The target is large ribosomal subunit protein uL23 from Planctomycetota: MRDPRQIVLRPLLNEKGELLKQRVRAYPFEVAVSATKIEIRNAIEQIFDNVKVVAVRTMMRKGKMRRLRYKTGRTRHWKRALVFLSPDSTIDM

The starting binder is an antibody Fv: VH: EVQLVESGGGLVQPGGSLRLSCAASGFILFYRRIHWVRQAPGKGLEWVASISLFLDDIYYADSVKGRFTISADTSKNTAYLQMNSLRAEDTAVYYCARNSSSGSRGALDYWGQGTLVTVSS VL: DIQMTQSPSSLSASVGDRVTITCRASQSIGNDLAWYQQKPGKAPKLLIYSASSLQSGVPSRFSGSRSGTDFTLTISSLQPEDFATYYCQQSDSYPLTFGQGTKVEIK

Predicted starting complex, target first:
Amino acid sequence: MRDPRQIVLRPLLNEKGELLKQRVRAYPFEVAVSATKIEIRNAIEQIFDNVKVVAVRTMMRKGKMRRLRYKTGRTRHWKRALVFLSPDSTIDM
Amino acid sequence: EVQLVESGGGLVQPGGSLRLSCAASGFILFYRRIHWVRQAPGKGLEWVASISLFLDDIYYADSVKGRFTISADTSKNTAYLQMNSLRAEDTAVYYCARNSSSGSRGALDYWGQGTLVTVSS
Amino acid sequence: DIQMTQSPSSLSASVGDRVTITCRASQSIGNDLAWYQQKPGKAPKLLIYSASSLQSGVPSRFSGSRSGTDFTLTISSLQPEDFATYYCQQSDSYPLTFGQGTKVEIK
């Protein structure tokens, strides 16, 4: 079983993440690009006490455009996960 | 099983420094908030500092701000409290404790055994 | 800063008694209130979180309740092992603050 630190990288606390949490009880995270939905579920349930994951949605996101010396470049693509919890579970982000 | 073990306490002169360690096991420190709470002999509990690497924030009590620095090393699963410019009133048992959630709100669900810091001439 | 005022400072009671300890917050903290038990020479132990939720492994004789900014810890039938000092603690805002403690002595 993969180390959760290699799967769940950081919370996405921006305005979009807050709105999703408020409306659909979804919790947005940046996850490893290679992480599967099963791996994400297992990691979240291992990281947070008394949490039951009922669904995971993942999506690839484009890197940000950045000015690099003599040209414009794009940072690495990254993977966003939305984690849905049972009604009795919560993550305090 | 969740455990927190403090170390690094001892006798130090006023103006001196000590570094306390809080070794965590049974959970991944990166995802959980850690607090330092102290108790002077015969007195109540006083919160000192907290850190969350996951939320990227740190808080200090006014009585220690500027003198104490809380930190954590994820590779060692250990939190630290660097205490500088120590005063007699800093004499206490220092506990580390885990927040019951990863956020800023929560109870302190697991505590270490404490380490005694004595600041005396 | 939120001041937590605990009462009484100490009490004596017999095994089997119903014991009530109160804690008042100086401003609204919602349900962000915890209760701890501390025995001499030991670290505090969490009893109640979120004002009224019983921590795992804590006997059901312990309960917590809230009325506005007043919080109550109740021990329904005091046992010999409940001799300890009890603290409330708010987690609504930093700095986190504790009540001054209530020492429970068994007659």

The site includes helix residues Pro4, Arg5 and Ile47, strand residues Arg10, Pro11 and Phe29, and loop residues Val8, Leu13, Phe48, Asp49 and Thr90 through Met93. Every structure and binding outcome here is computed, and none comes from an experiment. Numbering runs sequentially along each chain, without an antibody scheme, and the parent sequence is always the best design so far.

## Positions 32 and 103

The starting binder has no reliable placement on the target, so its contacts are unknown. What should heavy-chain p.Arg32Asn + p.Gly103Asp, in CDR-H1 and CDR-H3, do to target engagement?

Engagement is predicted to weaken, and placement stays uncertain. Both substitutions make the loops more negative, but their effects cannot be separated.

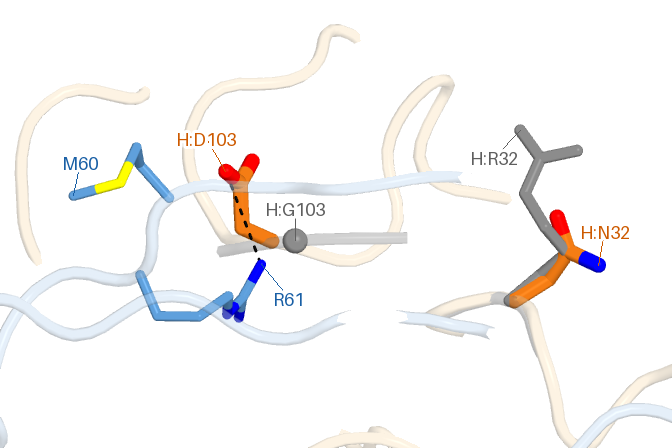
Heavy-chain p.Arg32Asn + p.Gly103Asp, with the parent laid onto the new pose, has old side chains gray, new ones orange, and target Met60 and Arg61 blue. Here and below, any dashes link polar atoms that lie close in one sampled model; the discussion ignores those that don't recur across predictions.

## Isoleucine at 54

Does heavy-chain p.Phe54Ile, in CDR-H2, weaken the interaction?

Yes, the modelled interaction is weaker. No trustworthy pose emerges, but since isoleucine is also hydrophobic, the ring's size or flatness may matter.

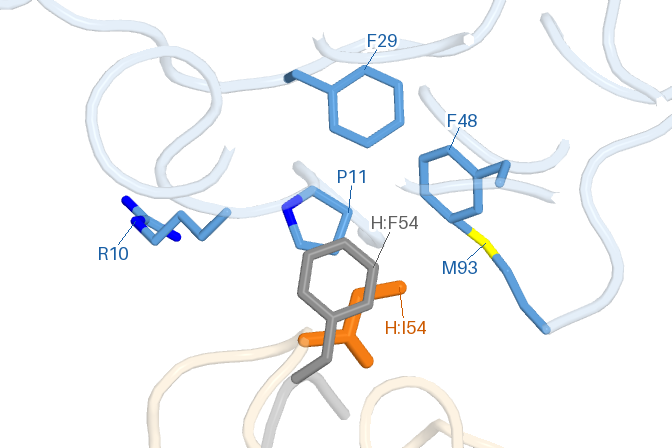
Heavy-chain p.Phe54Ile appears with target Arg10, Pro11, Phe29, Phe48 and Met93.

## Valine at 31

Is the antibody a worse binder than the parent sequence after heavy-chain p.Tyr31Val, in CDR-H1?

Yes, it is expected to bind worse. The pose remains unresolved, though valine plausibly offers too little surface to replace an aromatic ring.

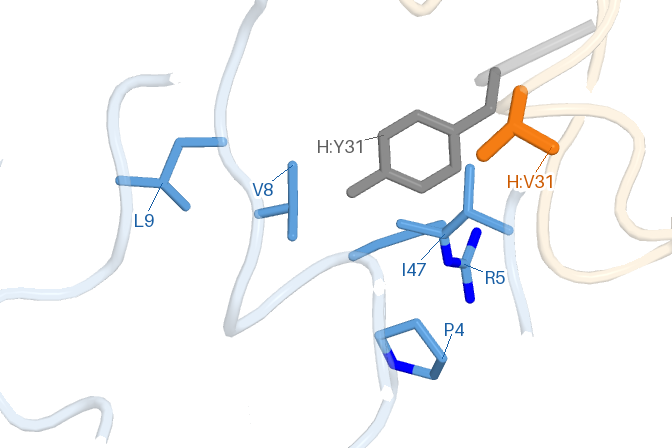
Heavy-chain p.Tyr31Val is shown with target Pro4, Arg5, Val8, Leu9 and Ile47.

## Glutamate at 104

Better, worse or a tie: which describes heavy-chain p.Ser104Glu, in CDR-H3?

Worse, by prediction. Added bulk or negative charge may suit this loop poorly, but there are no dependable contacts to consult.

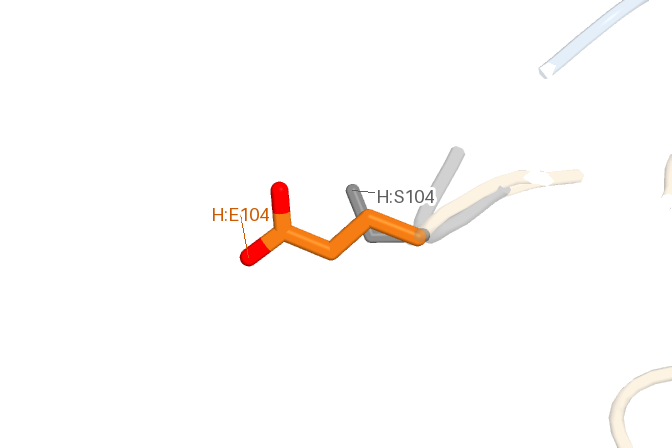
Heavy-chain p.Ser104Glu, with the parent laid onto the new pose, has no target residue near enough to draw.

## Asparagine at 54

Is the heavy-chain p.Phe54Asn variant worse at binding than the parent sequence?

Yes, it is computed to be worse, again without a settled pose. Both a polar and an aliphatic replacement now fall short, suggesting a preference for the ring.

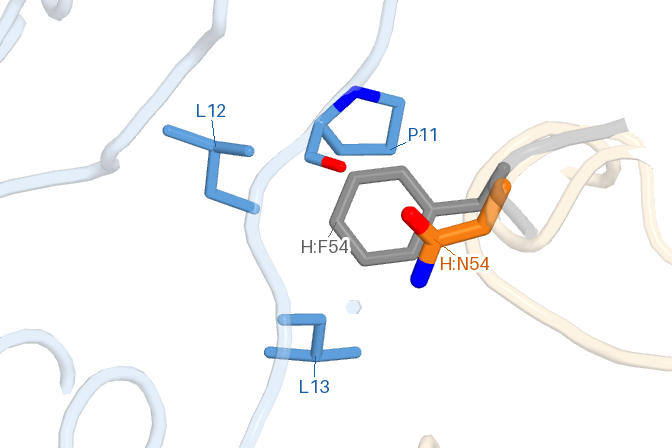
Heavy-chain p.Phe54Asn, with the parent overlaid on the new pose, appears with target Pro11, Leu12 and Leu13.

## Glutamate at 28

What follows for target engagement from heavy-chain p.Ile28Glu, in CDR-H1?

Weaker engagement is predicted. Glutamate costs more to bury than isoleucine, a possible reason that the uncertain pose cannot confirm.

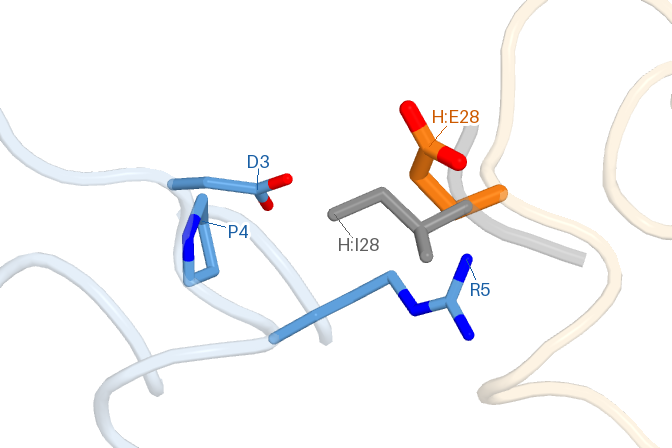
Heavy-chain p.Ile28Glu is drawn with target Asp3, Pro4 and Arg5.

## Valine at 30

Does heavy-chain p.Phe30Val, in the same loop, loosen the interaction?

Yes, the predicted interaction weakens. Contacts remain unknown, but valine may lack the reach of phenylalanine.

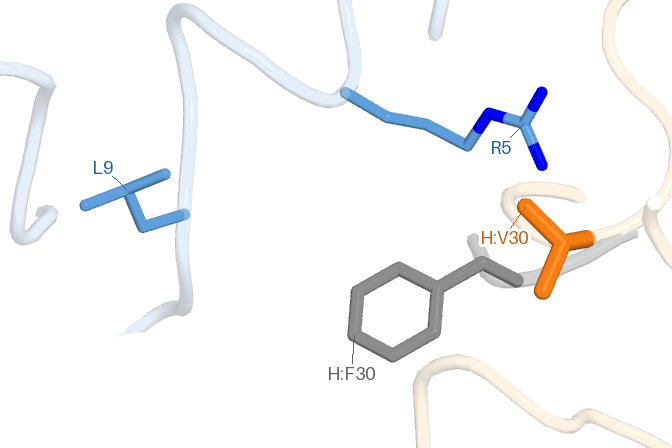
Heavy-chain p.Phe30Val appears with target Arg5 and Leu9.

## Histidine at 98

Does the antibody bind worse than the parent sequence after heavy-chain p.Arg98His, at the base of CDR-H3?

Yes, modelled binding is worse, with placement still unsettled. Histidine is shorter and mostly neutral, so lost length or charge could be responsible.

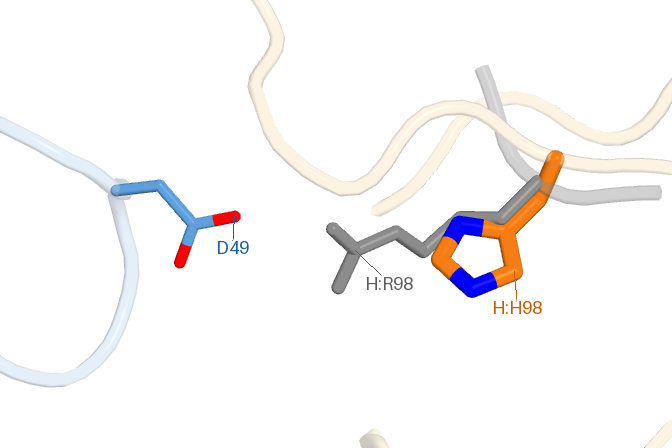
Heavy-chain p.Arg98His is shown with target Asp49.

## Asparagine at 31

Would you call heavy-chain p.Tyr31Asn better, worse or a tie?

The prediction is worse. There is no firm pose to inspect, but polarity apparently replaces the tyrosine no more successfully than a small hydrophobe does.

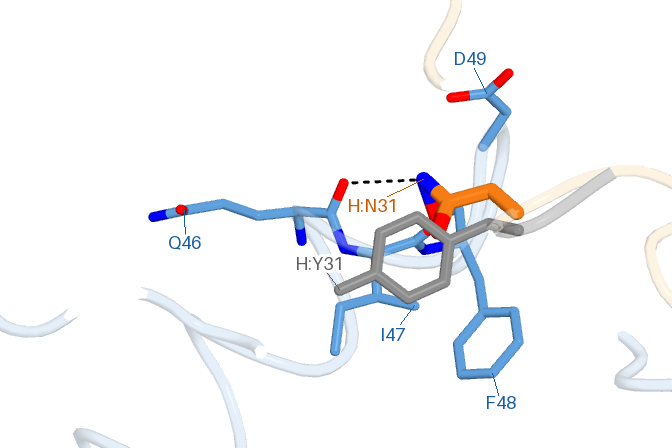
Heavy-chain p.Tyr31Asn, with the parent overlaid on the new pose, appears with target Gln46 through Asp49.

## Positions 30 and 103

Is the heavy-chain p.Phe30Met + p.Gly103Tyr variant a poorer binder than the parent sequence?

Yes, it is predicted to be poorer, and its pose is unresolved. Losing a ring in CDR-H1 or replacing a flexible glycine in CDR-H3 could each carry a cost.

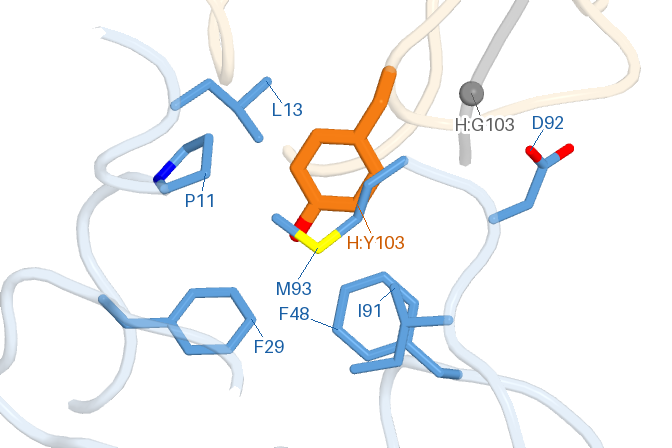
Heavy-chain p.Gly103Tyr is drawn with target Pro11, Leu13, Phe29, Phe48 and Ile91 through Met93.

## Tryptophan at 30

How should target engagement respond to heavy-chain p.Phe30Trp?

It is expected to weaken, with no reliable contacts to explain why. Smaller and larger side chains both lose here, so phenylalanine's particular shape may count. The starting binder remains the parent sequence.

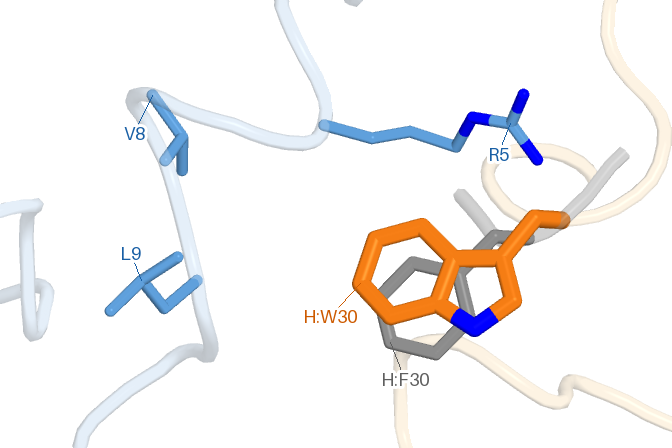
Heavy-chain p.Phe30Trp appears with target Arg5, Val8 and Leu9.

## Positions 100 and 101

Neither of these CDR-H3 serines has contacts we can assign. Does heavy-chain p.Ser100Thr + p.Ser101Asn weaken the interaction?

No, the predicted interaction tightens greatly, and a well-defined pose appears. Heavy-chain Asn101 rests against target Phe48 and hydrogen-bonds to the backbone of target Asp49, while its own backbone bonds to target Thr90. Heavy-chain Thr100 only grazes target Asp92.

The asparagine amide may anchor the loop by reaching backbone groups that serine cannot, although neither substitution is tested alone. Both enter the parent sequence.

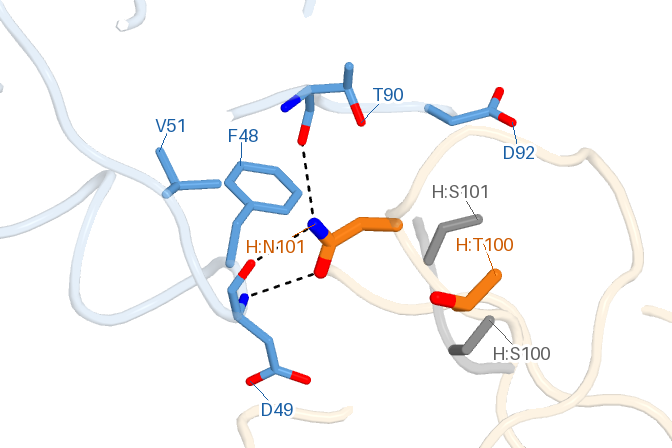
Heavy-chain p.Ser100Thr + p.Ser101Asn is shown with target Phe48, Asp49, Val51, Thr90 and Asp92.

## Positions 53 and 101

Heavy-chain Leu53, in CDR-H2, has no consistent target contact, whereas heavy-chain Asn101 engages target Phe48, Asp49 and Thr90. Is the antibody a worse binder after heavy-chain p.Leu53His + p.Asn101Ser?

Yes, it is predicted to bind far worse than the parent sequence, and its pose becomes uncertain. This fits an anchoring role for the asparagine, but the histidine might also disturb CDR-H2. Neither substitution is kept.

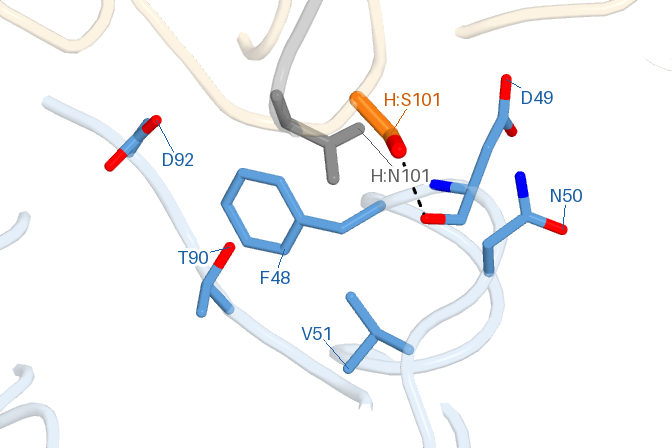
Heavy-chain p.Asn101Ser appears with target Phe48 through Val51, Thr90 and Asp92.

## Arginine at 99

Heavy-chain Asn99, in CDR-H3, makes no lasting contact with the target. Is p.Asn99Arg better, worse or a tie?

Better, by prediction. The arginine lies against target Asp92 and Met93, forming a salt bridge with the former and a hydrogen bond to the latter's backbone. Its length and positive charge probably let an idle position reach the target's acidic C-terminal end. This variant becomes the parent sequence.

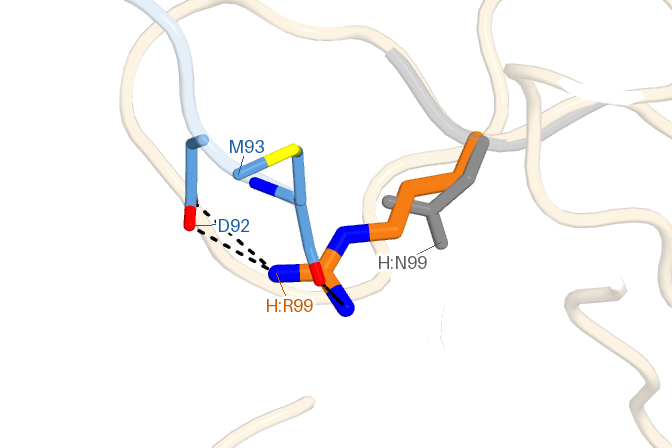
Heavy-chain p.Asn99Arg is drawn with target Asp92 and Met93.

## Threonine at 102

Heavy-chain Ser102, in CDR-H3, just brushes target Thr90. Is the p.Ser102Thr variant worse at binding than the parent sequence?

No, predicted binding is about equivalent. Threonine makes only glancing contact with target Asp49, Asn50 and Thr90, so its extra methyl group probably buries little surface. Serine stays.

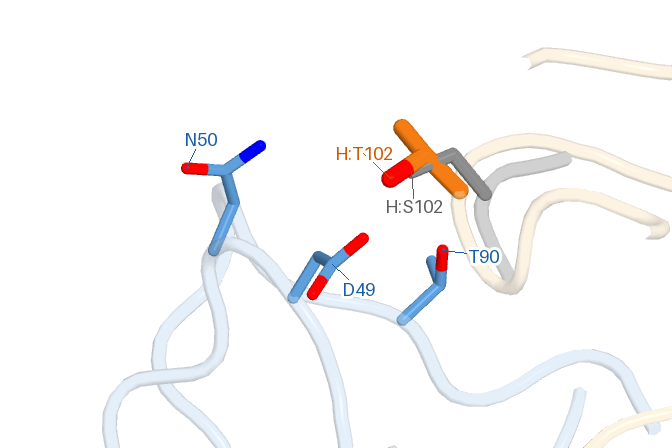
Heavy-chain p.Ser102Thr appears with target Asp49, Asn50 and Thr90.

## Positions 32 and 33

In CDR-H1, heavy-chain Arg32 forms a salt bridge with target Asp49, and heavy-chain Arg33 grazes target Met93. What should p.Arg32His + p.Arg33Trp do to engagement?

Computed engagement weakens. The histidine loses the salt bridge and merely brushes target Ile47, while the tryptophan still only grazes target Met93. Heavy-chain Asn101 also loses its hydrogen bonds with target Thr90.

New hydrogen bonds link heavy-chain Asn101 and Ser102 to the backbones of target Ile47 and Asp49, respectively, and the heavy-chain Thr74 backbone to target Arg5. These apparently fail to repay the losses, though neither substitution can be blamed alone. The parent sequence stands.

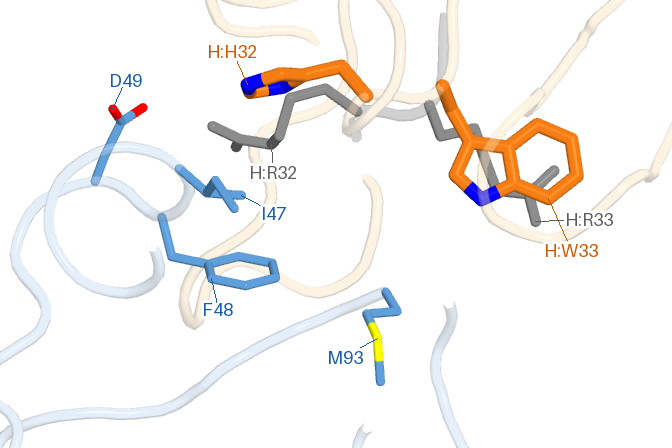
Heavy-chain p.Arg32His + p.Arg33Trp is shown with target Ile47, Phe48, Asp49 and Met93.

## Phenylalanine at 31

Heavy-chain Tyr31 nestles against target Pro4, Arg5, Val8 and Ile47, and hydrogen-bonds to the target backbone at Pro4 and Val8. Does p.Tyr31Phe weaken the interaction?

No, the modelled interaction tightens. Phenylalanine keeps the same packing partners without those hydrogen bonds, and the backbones of heavy-chain Asn101 and Gly103 also lose bonds to target Thr90. The contacts alone do not explain the gain. Perhaps burying a hydroxyl in this largely nonpolar patch costs more than its bonds return, while the losses with valine and asparagine suggest that the ring matters. The substitution is kept.

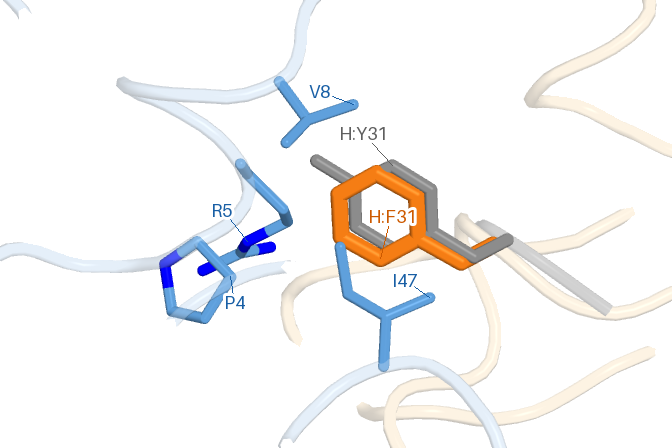
Heavy-chain p.Tyr31Phe appears with target Pro4, Arg5, Val8 and Ile47.

## What the predictions favor

The best design overall carries heavy-chain p.Tyr31Phe + p.Asn99Arg + p.Ser100Thr + p.Ser101Asn: VH: EVQLVESGGGLVQPGGSLRLSCAASGFILFFRRIHWVRQAPGKGLEWVASISLFLDDIYYADSVKGRFTISADTSKNTAYLQMNSLRAEDTAVYYCARRTNSGSRGALDYWGQGTLVTVSS VL: DIQMTQSPSSLSASVGDRVTITCRASQSIGNDLAWYQQKPGKAPKLLIYSASSLQSGVPSRFSGSRSGTDFTLTISSLQPEDFATYYCQQSDSYPLTFGQGTKVEIK

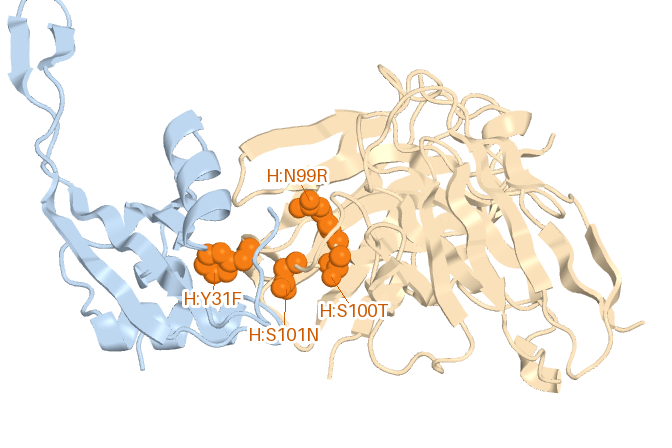
The whole final complex shows the target pale blue, the binder pale orange, and side chains that differ from the start as orange spheres.

This design is predicted to bind far better than the start, through a confidently modelled heavy-chain interface. Over the target's nonpolar surfaces, the predictions favor hydrophobic side chains, especially phenylalanine. Heavy-chain Phe31 covers target Pro4, Arg5, Val8 and Ile47, with heavy-chain Ile28 and Phe30 also lying against that arginine. Heavy-chain Phe54 meets target Val8, Arg10, Pro11, Phe29 and Met93, while heavy-chain Leu55, never varied, meets target Leu13 and Met93.

At the acidic loops, they favor arginine: heavy-chain Arg32 and Arg98 pair with target Asp49, and heavy-chain Arg99 with target Asp92. They also favor heavy-chain Asn101, introduced together with Thr100, which rests on target Phe48 and bonds to the target backbone at Asp49, Thr90 and Asp92. Heavy-chain Asp109 sits near target Asp49, a possible repulsion left untested.

On the heavy chain, the predictions argue against giving up the rings at 31 and 54, resizing Phe30, placing glutamate at 28 or 104, or removing the arginines that face target Asp49, though Arg32 is only ever replaced alongside another residue.